Engineer: The target is transcriptional initiation protein Tat from a Gemmatimonadota bacterium, possibly just one domain: MGASAALAGLNASQLAALFESGASRKPSRMFFTSQQRETIEALSELIIPTTDTPGAITAGVPEFIELIVAEWYDTEDRERFMLGLTEVDERTQALAGVVFSQSEADTQTEILSALETEGQARIMSEEDPPTPFFQQFRGLVLSGYYSSEIGLRQELLYQPIPGRFDGCVDVSEVTRPVSDGN

The starting minibinder is: SQLQLLFFLIFYILEQLVLKGDKVLKKDEKEVRKVLKNTPFDIKVESDKDNYTITVYDNKTGEKLMVMKLKKSSSLEQMDASVVAEFKKYMQ

Computed backbone of the complex, before any changes:
């Protein structure tokens, strides 16, 4: 358990069990406070927003995150996640006088960009650090979304030139997928 | 399902490649292969000047099941779309 490098902080057994047929994608008990849930919802939707396709909230990502953090993480990974979540609201309060879910989109983007930059700096400067909060959170959001039925069905909706998947995409001539989260 | 686990792990590898480049590629591959040990899947991640290549094998027979060749100049969104397309082909 302790030094597991499994994705999202889960070991191999937990990952295999998480994806077994019939496994619940929702927590069995309430774990997050209302404010923590609102912050998680706002963060999740900023990363995969609702457009003409469903966003992270509709795909059940906040419930998936609660399941993982409350019921699958070990104590060390859970505590690290909860500290990171608290820091999001503390930074937002310091910058804008309100918690993350009540702040403006520009403030939310500024907070996330700072956390991403700081996390990347740690990854580059430290030997095998724990995954920084933003990188960890984004991984949970994308994993929860793309493992949902909604995510699997919707991800190809906005590729206007399908024959150009070799990676030589000229951005001046191709509309990007609808995500604002570049 | 073990296919969803595989998808989750490939997505994790993509994030690490985008975040860390080649710096920790072998380490991340090793961790993913540990998770896949008791599944029917194995992977190999390769890097050259212009591309990452993720190949999924049948763990028992060695047969190539999926090959994802991803340009390093691509955005994460473009790489994600390529992976999803390959999974969709495999599921058919």
């Amino acid at each position: 358990m302790g030094a597991s490098a499994a994705l999202a902080g889960l070991n191999a057994s937990q990952l295999a069990a998480l994806f077994e047929s019939g496994a619940s994608r929702k927590p069995s008990r309430m774990f997050f406070t209302s404010q923590q849930r609102e912050t998680i919802e706002a963060l999740s939707e900023l990363i995969i927003p609702t457009t003409d396709t469903p966003g992270a909230i509709t795909a059940g990502v906040p419930e998936f995150i609660e399941l993982i953090v409350a019921e699958w993480y070990d104590t060390e990974d859970r505590e690290r996640f909860m500290l990171g979540l608290t820091e999001v609201d503390e930074r937002t309060q310091a910058l804008a006088g309100v918690v993350f879910s009540q702040s403006e989109a520009d403030t939310q983007t500024e907070i996330l960009s700072a956390l991403e930059t700081e996390g990347q700096a740690r990854i580059m400067s430290e030997e095998d650090p724990p995954t920084p909060f933003f990188q960890q959170f984004r991984g949970l959001v994308l994993s929860g979304y793309y493992s949902s039925e909604i995510g699997l069905r919707q991800e190809l909706l906005y590729q206007p030139i399908p024959g150009r998947f070799d990676g030589c995409v000229d951005v001046s001539e191709v509309t990007r997928p609808v995500s604002d989260g570049n | 399902s073990q296919l969803q686990l595989l998808f989750f792990l490939i997505f994790y590898i993509l994030e690490q490649l985008v975040l860390k480049g080649d710096k920790v590629l072998k380490k991340d591959e090793k961790e993913v292969r540990k998770v896949l040990k008791n599944t029917p899947f194995d992977i190999k991640v390769e890097s050259d000047k212009d591309n990452y290549t993720i190949t999924v094998y049948d763990n028992k027979t060695g047969e190539k099941l999926m090959v994802m060749k991803l340009k390093k100049s691509s955005s994460l969104e473009q790489m994600d779309a390529s992976v999803v397309a390959e999974f969709k082909k495999y599921m058919q």

Analyst: However plausible, every structure and binding effect here is computed, not measured.

Engineer: Does L5R+K34H strengthen or weaken the complex with the target?

Analyst: It is predicted to weaken it. Binder L5, in helix 1, rests against target L15, A16 and F19, while K34 in helix 2 only grazes target A12. The mutant has no reliable placement. Putting a charge on that hydrophobic patch is a plausible cause, though the mutations aren't tested separately.

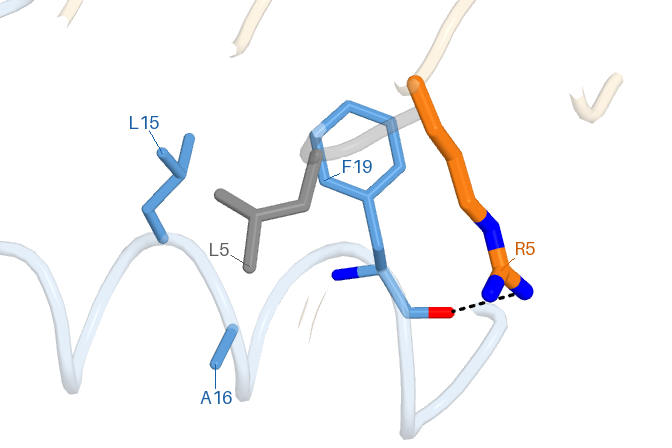
L5R beside target L15, A16 and F19, with the old side chain gray, the new one orange and target residues blue. Throughout, dashed lines are the polar contacts of just the one model drawn; the discussion ignores those that don't recur across predictions.

Engineer: Would Q2R make the binder better?

Analyst: Probably not; it looks about the same. The pose moves, but neither glutamine nor arginine at this helix 1 position keeps a target contact.

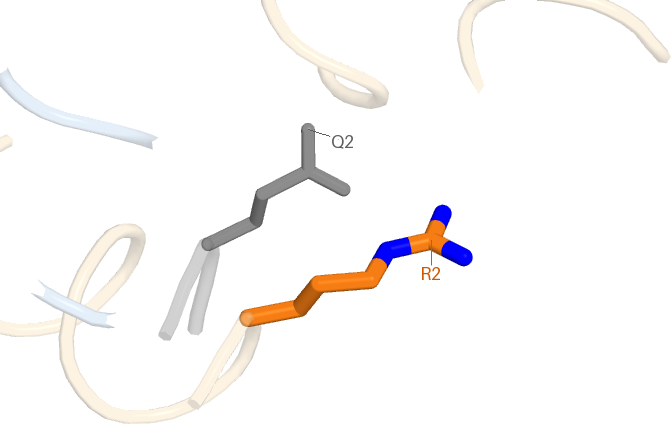
Q2R, with no target residue near enough to draw.

Engineer: Does E15K+L19N tend to improve or spoil binding?

Analyst: It tends to spoil predicted binding, leaving the pose uncertain. In helix 1, E15 brushes target Q135 and G139, and L19 lies against Q135. Reversing a charge and shrinking a nonpolar contact could each contribute.

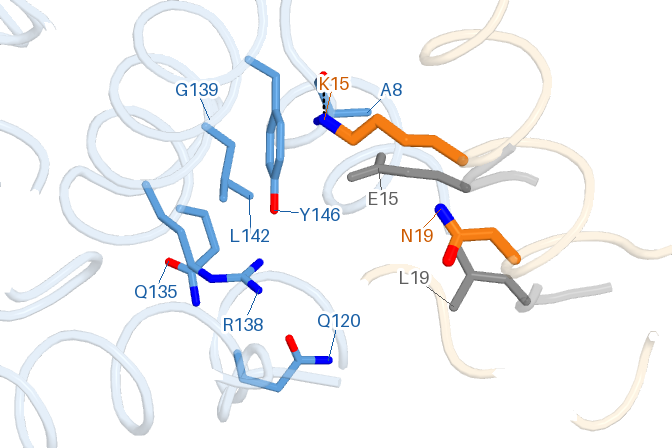
E15K+L19N near target Q135, R138 and G139.

Engineer: Does L9A reduce the binder's hold on the target?

Analyst: Yes, the modelled hold is reduced, and no dependable pose emerges. Binder L9 only skims target L15, so its contacts explain little. Leucine may instead support helix 1 within the binder's fold.

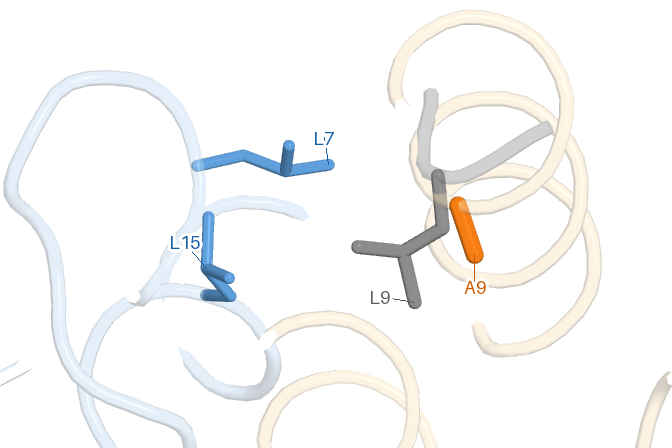
L9A near target L7 and L15.

Engineer: True or false: relative to the running best, L5F+F7P+L76F would favor binding.

Analyst: False; it is expected to disfavor binding, with no convincing placement. Originally, binder L5 meets target L15, A16 and F19, F7 leans on target Y146, and L76 in helix 3 grazes target R138. Proline could disrupt helix 1, but the two new phenylalanines may also fit poorly.

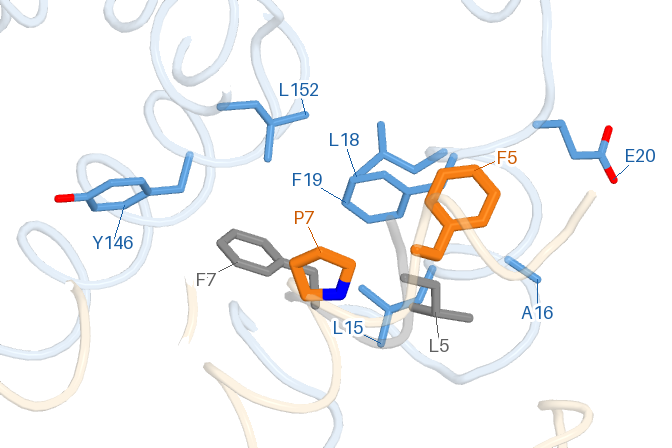
L5F+F7P near target L15, A16, F19 and Y146.

Engineer: Does F7E+L9I+E15Q make the complex stronger or weaker?

Analyst: Weaker, by prediction, and the pose is unresolved. Binder L9 and E15 have only glancing contacts, whereas F7 sits against target Y146. Replacing that ring with a charge may be costly, though it isn't isolated.

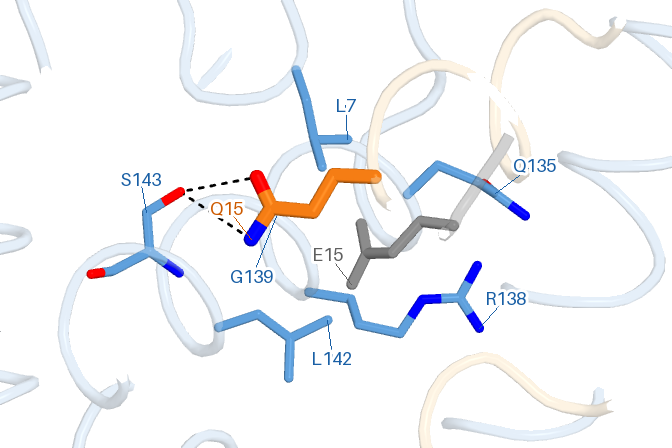
E15Q near target Q135, R138 and G139.

Engineer: Would L5S+L19M give a better binder?

Analyst: Probably not; it looks worse and finds no clear pose. Serine offers little to cover target L15, A16 and F19 as binder L5 does. Methionine keeps position 19 nonpolar beside target Q135, but its own effect is unknown.

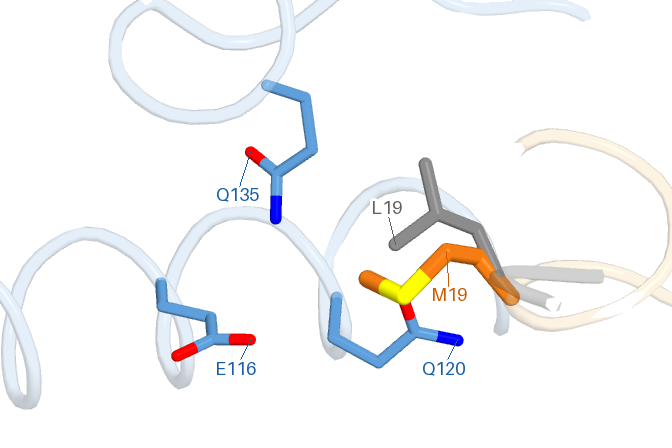
L19M near target E116, Q120 and Q135.

Engineer: Is L9V+K27P+V35Q likely to improve or spoil binding?

Analyst: It likely spoils it; the model cannot place this design reliably. Binder V35 nestles against target A12 and L15, L9 skims L15, and K27 has no lasting contact. A polar group on that patch, proline in helix 2 or another loss of L9 could be responsible.

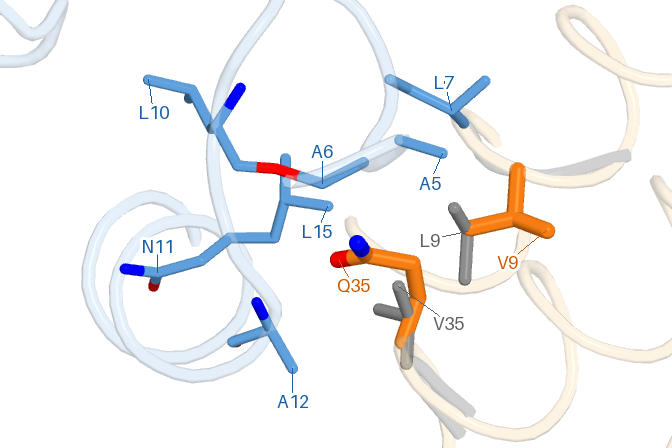
V35Q+L9V near target L7, A12 and L15.

Engineer: Does F8Y+E31I loosen the binder's hold?

Analyst: Yes, the predicted hold is looser, with the pose in doubt. Binder F8 sits among target L7, L15, F19 and S143, while E31 in helix 2 has no regular partner. Tyrosine's hydroxyl may suit that largely greasy site poorly, although E31I could matter too.

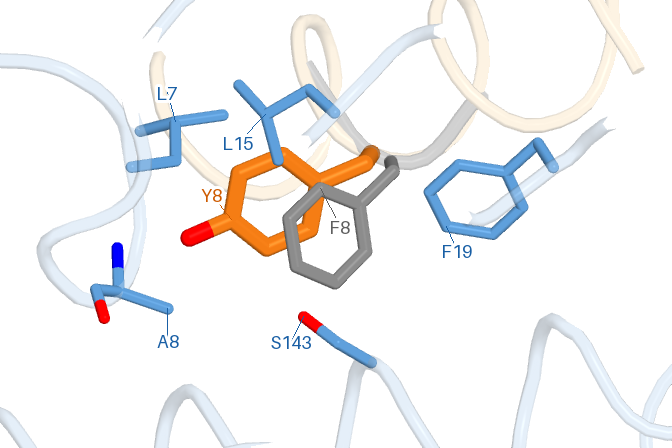
F8Y near target L7, L15, F19 and S143.

Engineer: True or false: E15Y+V18H+D80Y would favor binding over the running best.

Analyst: True, as predicted, and it becomes the running best. Where binder E15 only brushed the surface, Y15 lies against target L7, Q135 and G139 and hydrogen-bonds to the Q135 backbone. Positions 18 and 80 had no stable contacts; now H18 hydrogen-bonds to target R138, and Y80 in helix 3 covers target L142 and Y146.

The pose shifts, bringing binder L19 onto target I123, L76 onto L142, and K20 into a salt bridge with D128. Binder Q4 loses its hydrogen bond to the target S147 backbone. The larger rings probably fill unused space, but no single mutation can take the credit.

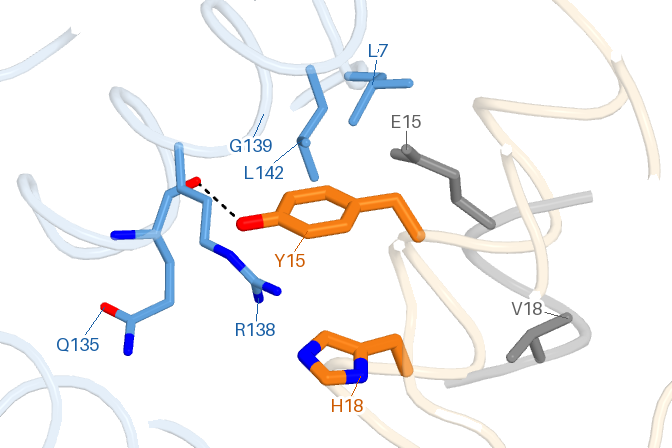
E15Y+V18H near target L7, Q135, R138, G139 and L142.

Engineer: Does K20R strengthen or weaken the complex?

Analyst: Neither, in the prediction. Arginine on helix 1 keeps lysine's salt bridge to target D128 and adds hydrogen bonds to T131 and the P129 backbone. The pose moves and binder Y12 reaches target L15, yet these additions bring no clear gain, so K20 stays.

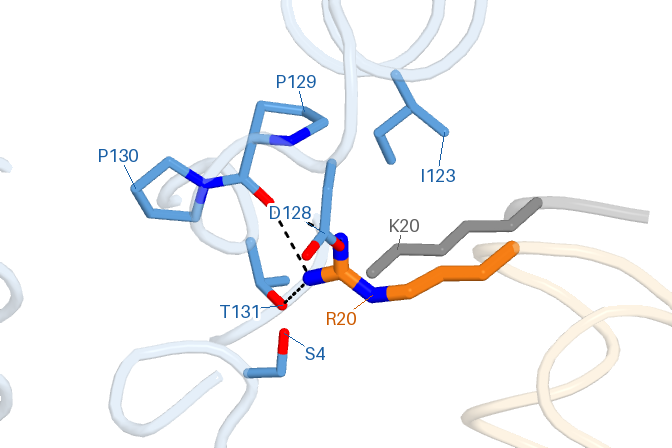
K20R near target D128, P129 and T131.

Engineer: Would L19Q+K69A+K88V improve the binder?

Analyst: Probably not; it looks far worse, with no trustworthy pose. Binder L19 rests on target I123 and Q135, K88 in helix 3 grazes target E149, and K69 in strand 3 has no consistent contact. Polar glutamine may be a poor partner for I123, though losing the lysines could contribute.

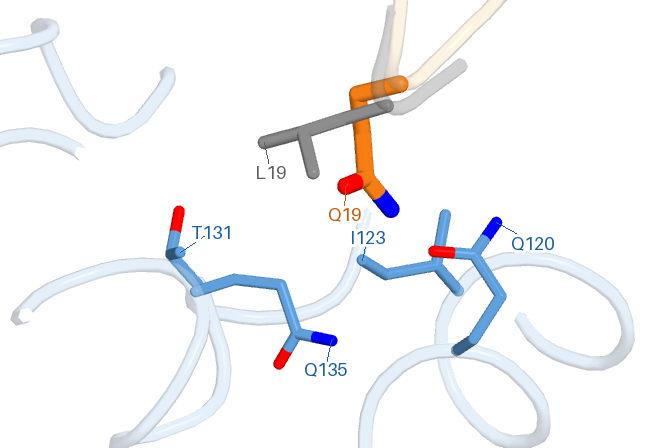
L19Q near target I123 and Q135.

Engineer: Does Q4M+S74A tend to help or spoil binding?

Analyst: It seems to do neither in the model, so the running best stands. Binder Q4 touches target F19, and M4 extends that to I150 and L152. Loop position 74 has no steady partner either way. The pose shifts and binder Y15 hydrogen-bonds to the target G139 backbone, so contacts alone don't explain the tie.

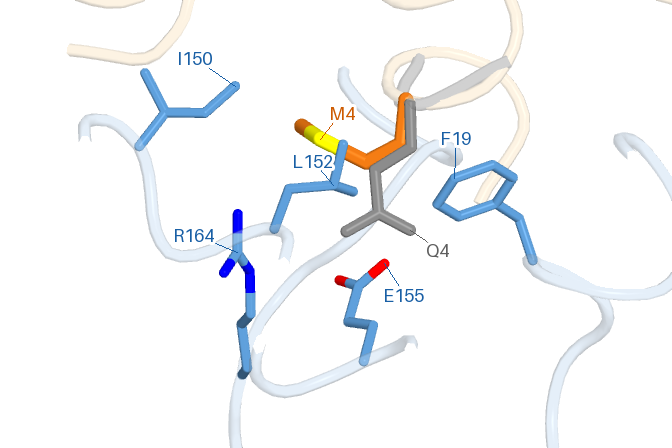
Q4M near target F19, I150 and L152.

Engineer: Does L19N+D28A reduce how well the binder holds on?

Analyst: Yes, the computed hold is reduced and the placement is uncertain. Binder D28 in helix 2 has no persistent contact, which points toward losing L19 against target I123 and Q135. Every design replacing L19 so far fares worse, even with methionine, though always alongside other mutations.

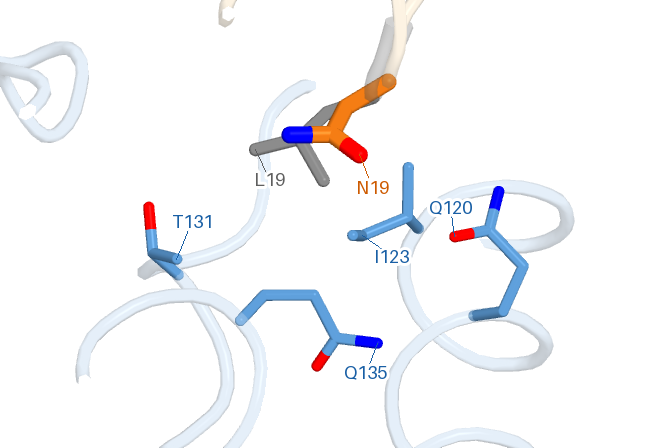
L19N near target I123 and Q135.

Engineer: True or false: relative to the running best, K20R+S74A would favor binding.

Analyst: True, by prediction, and both are carried forward. Binder R20 again supplements the salt bridge to target D128 with hydrogen bonds to T131 and the P129 backbone; its branched tip can serve several partners. In the shifted pose, binder F8 gains target L15 and E77 gains L142. A74 has no regular contact, but K20R alone makes no clear difference, so alanine may help indirectly through the loop.

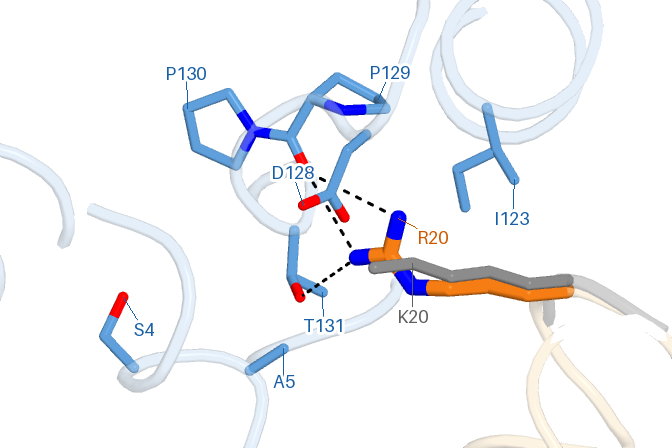
K20R near target D128, P129 and T131.

Engineer: Does Q4M strengthen or weaken this complex?

Analyst: It is predicted to strengthen it, giving a new running best. Methionine keeps glutamine's contact with target F19 and adds I150, which binder F87 now also reaches. Binder H18 loses its hydrogen bond to target R138, and E77 leaves L142. A flexible nonpolar chain plausibly suits F19 and I150, but the earlier tie without R20 suggests the benefit depends on context.

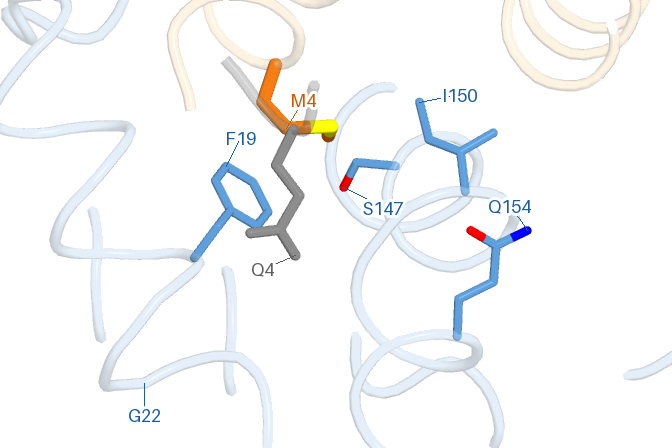
Q4M near target F19, S147 and I150.

Engineer: Would F7L+V35A make the binder better?

Analyst: Probably, yes, and both mutations are kept. Binder F7 touches target Y146, S147 and I150, while L7 retains only S147. Binder V35 has no steady contact by now, but A35 meets target A12. The pose adjusts, and binder S1 gains a backbone hydrogen bond with target F19. Smaller side chains may let the helices seat better, though their separate effects are unknown.

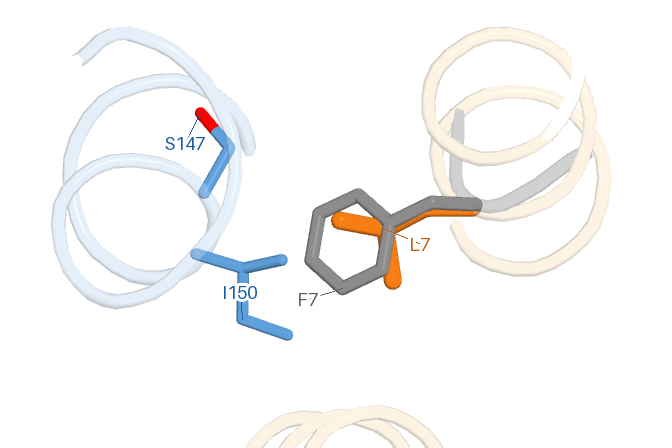
F7L near target S147 and I150.

Engineer: Does V84G tend to improve or spoil binding?

Analyst: It tends to spoil modelled binding, so V84 stays. Valine in helix 3 sits against target Y146 and I150, whereas glycine merely grazes L152. In the altered pose, binder M91 reaches target L152 and Y15 hydrogen-bonds to the G139 backbone. Those gains apparently cannot offset the lost packing and perhaps a floppier helix.

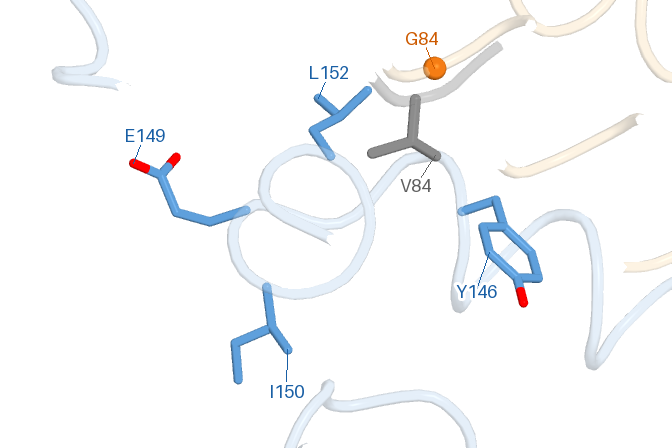
V84G near target Y146, I150 and L152.

Engineer: Which design is best overall?

Analyst: The one carrying Q4M+F7L+E15Y+V18H+K20R+V35A+S74A+D80Y. It is predicted to be far better than the start, with a confidently modelled interface: SQLMLLLFLIFYILYQLHLRGDKVLKKDEKEVRKALKNTPFDIKVESDKDNYTITVYDNKTGEKLMVMKLKKSASLEQMYASVVAEFKKYMQ

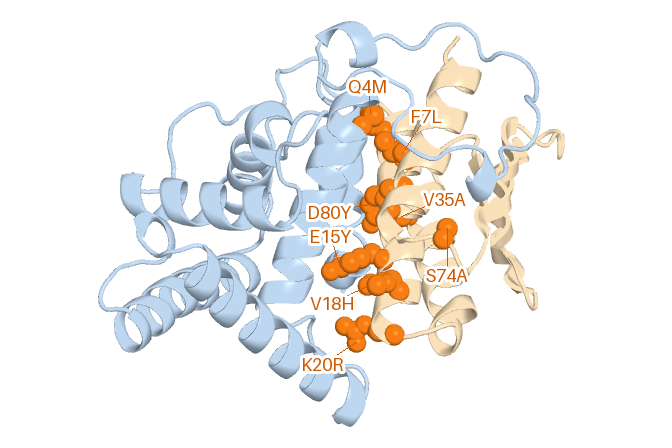
The final complex, with the target pale blue, the binder pale orange and changed side chains as orange spheres.

Engineer: What does this target want from a binder?

Analyst: The predictions favor broad hydrophobic coverage from helices 1 and 3. Binder M4, L5 and F8 cover the patch around target L15 and F19, and F11 lies against S143, Y146 and S147. Binder L76, Y80, V84, F87 and M91 span target L142, Y146 and I150. Tyrosine at binder position 15 combines packing with a hydrogen bond to the target Q135 backbone, and leucine at 19 suits target I123.

Polar partners complete the modelled interface: binder H18 with target R138, R20 and K27 with D128, and K88 with E149. Bigger isn't always better, since leucine at binder position 7 and alanine at 35 are favored together.

The predictions argue against shrinking binder L9 to alanine or V84 to glycine. Less certainly, because the mutations come in combinations, they discourage polar replacements at binder positions 5, 7, 8 and 19, and proline within the helices.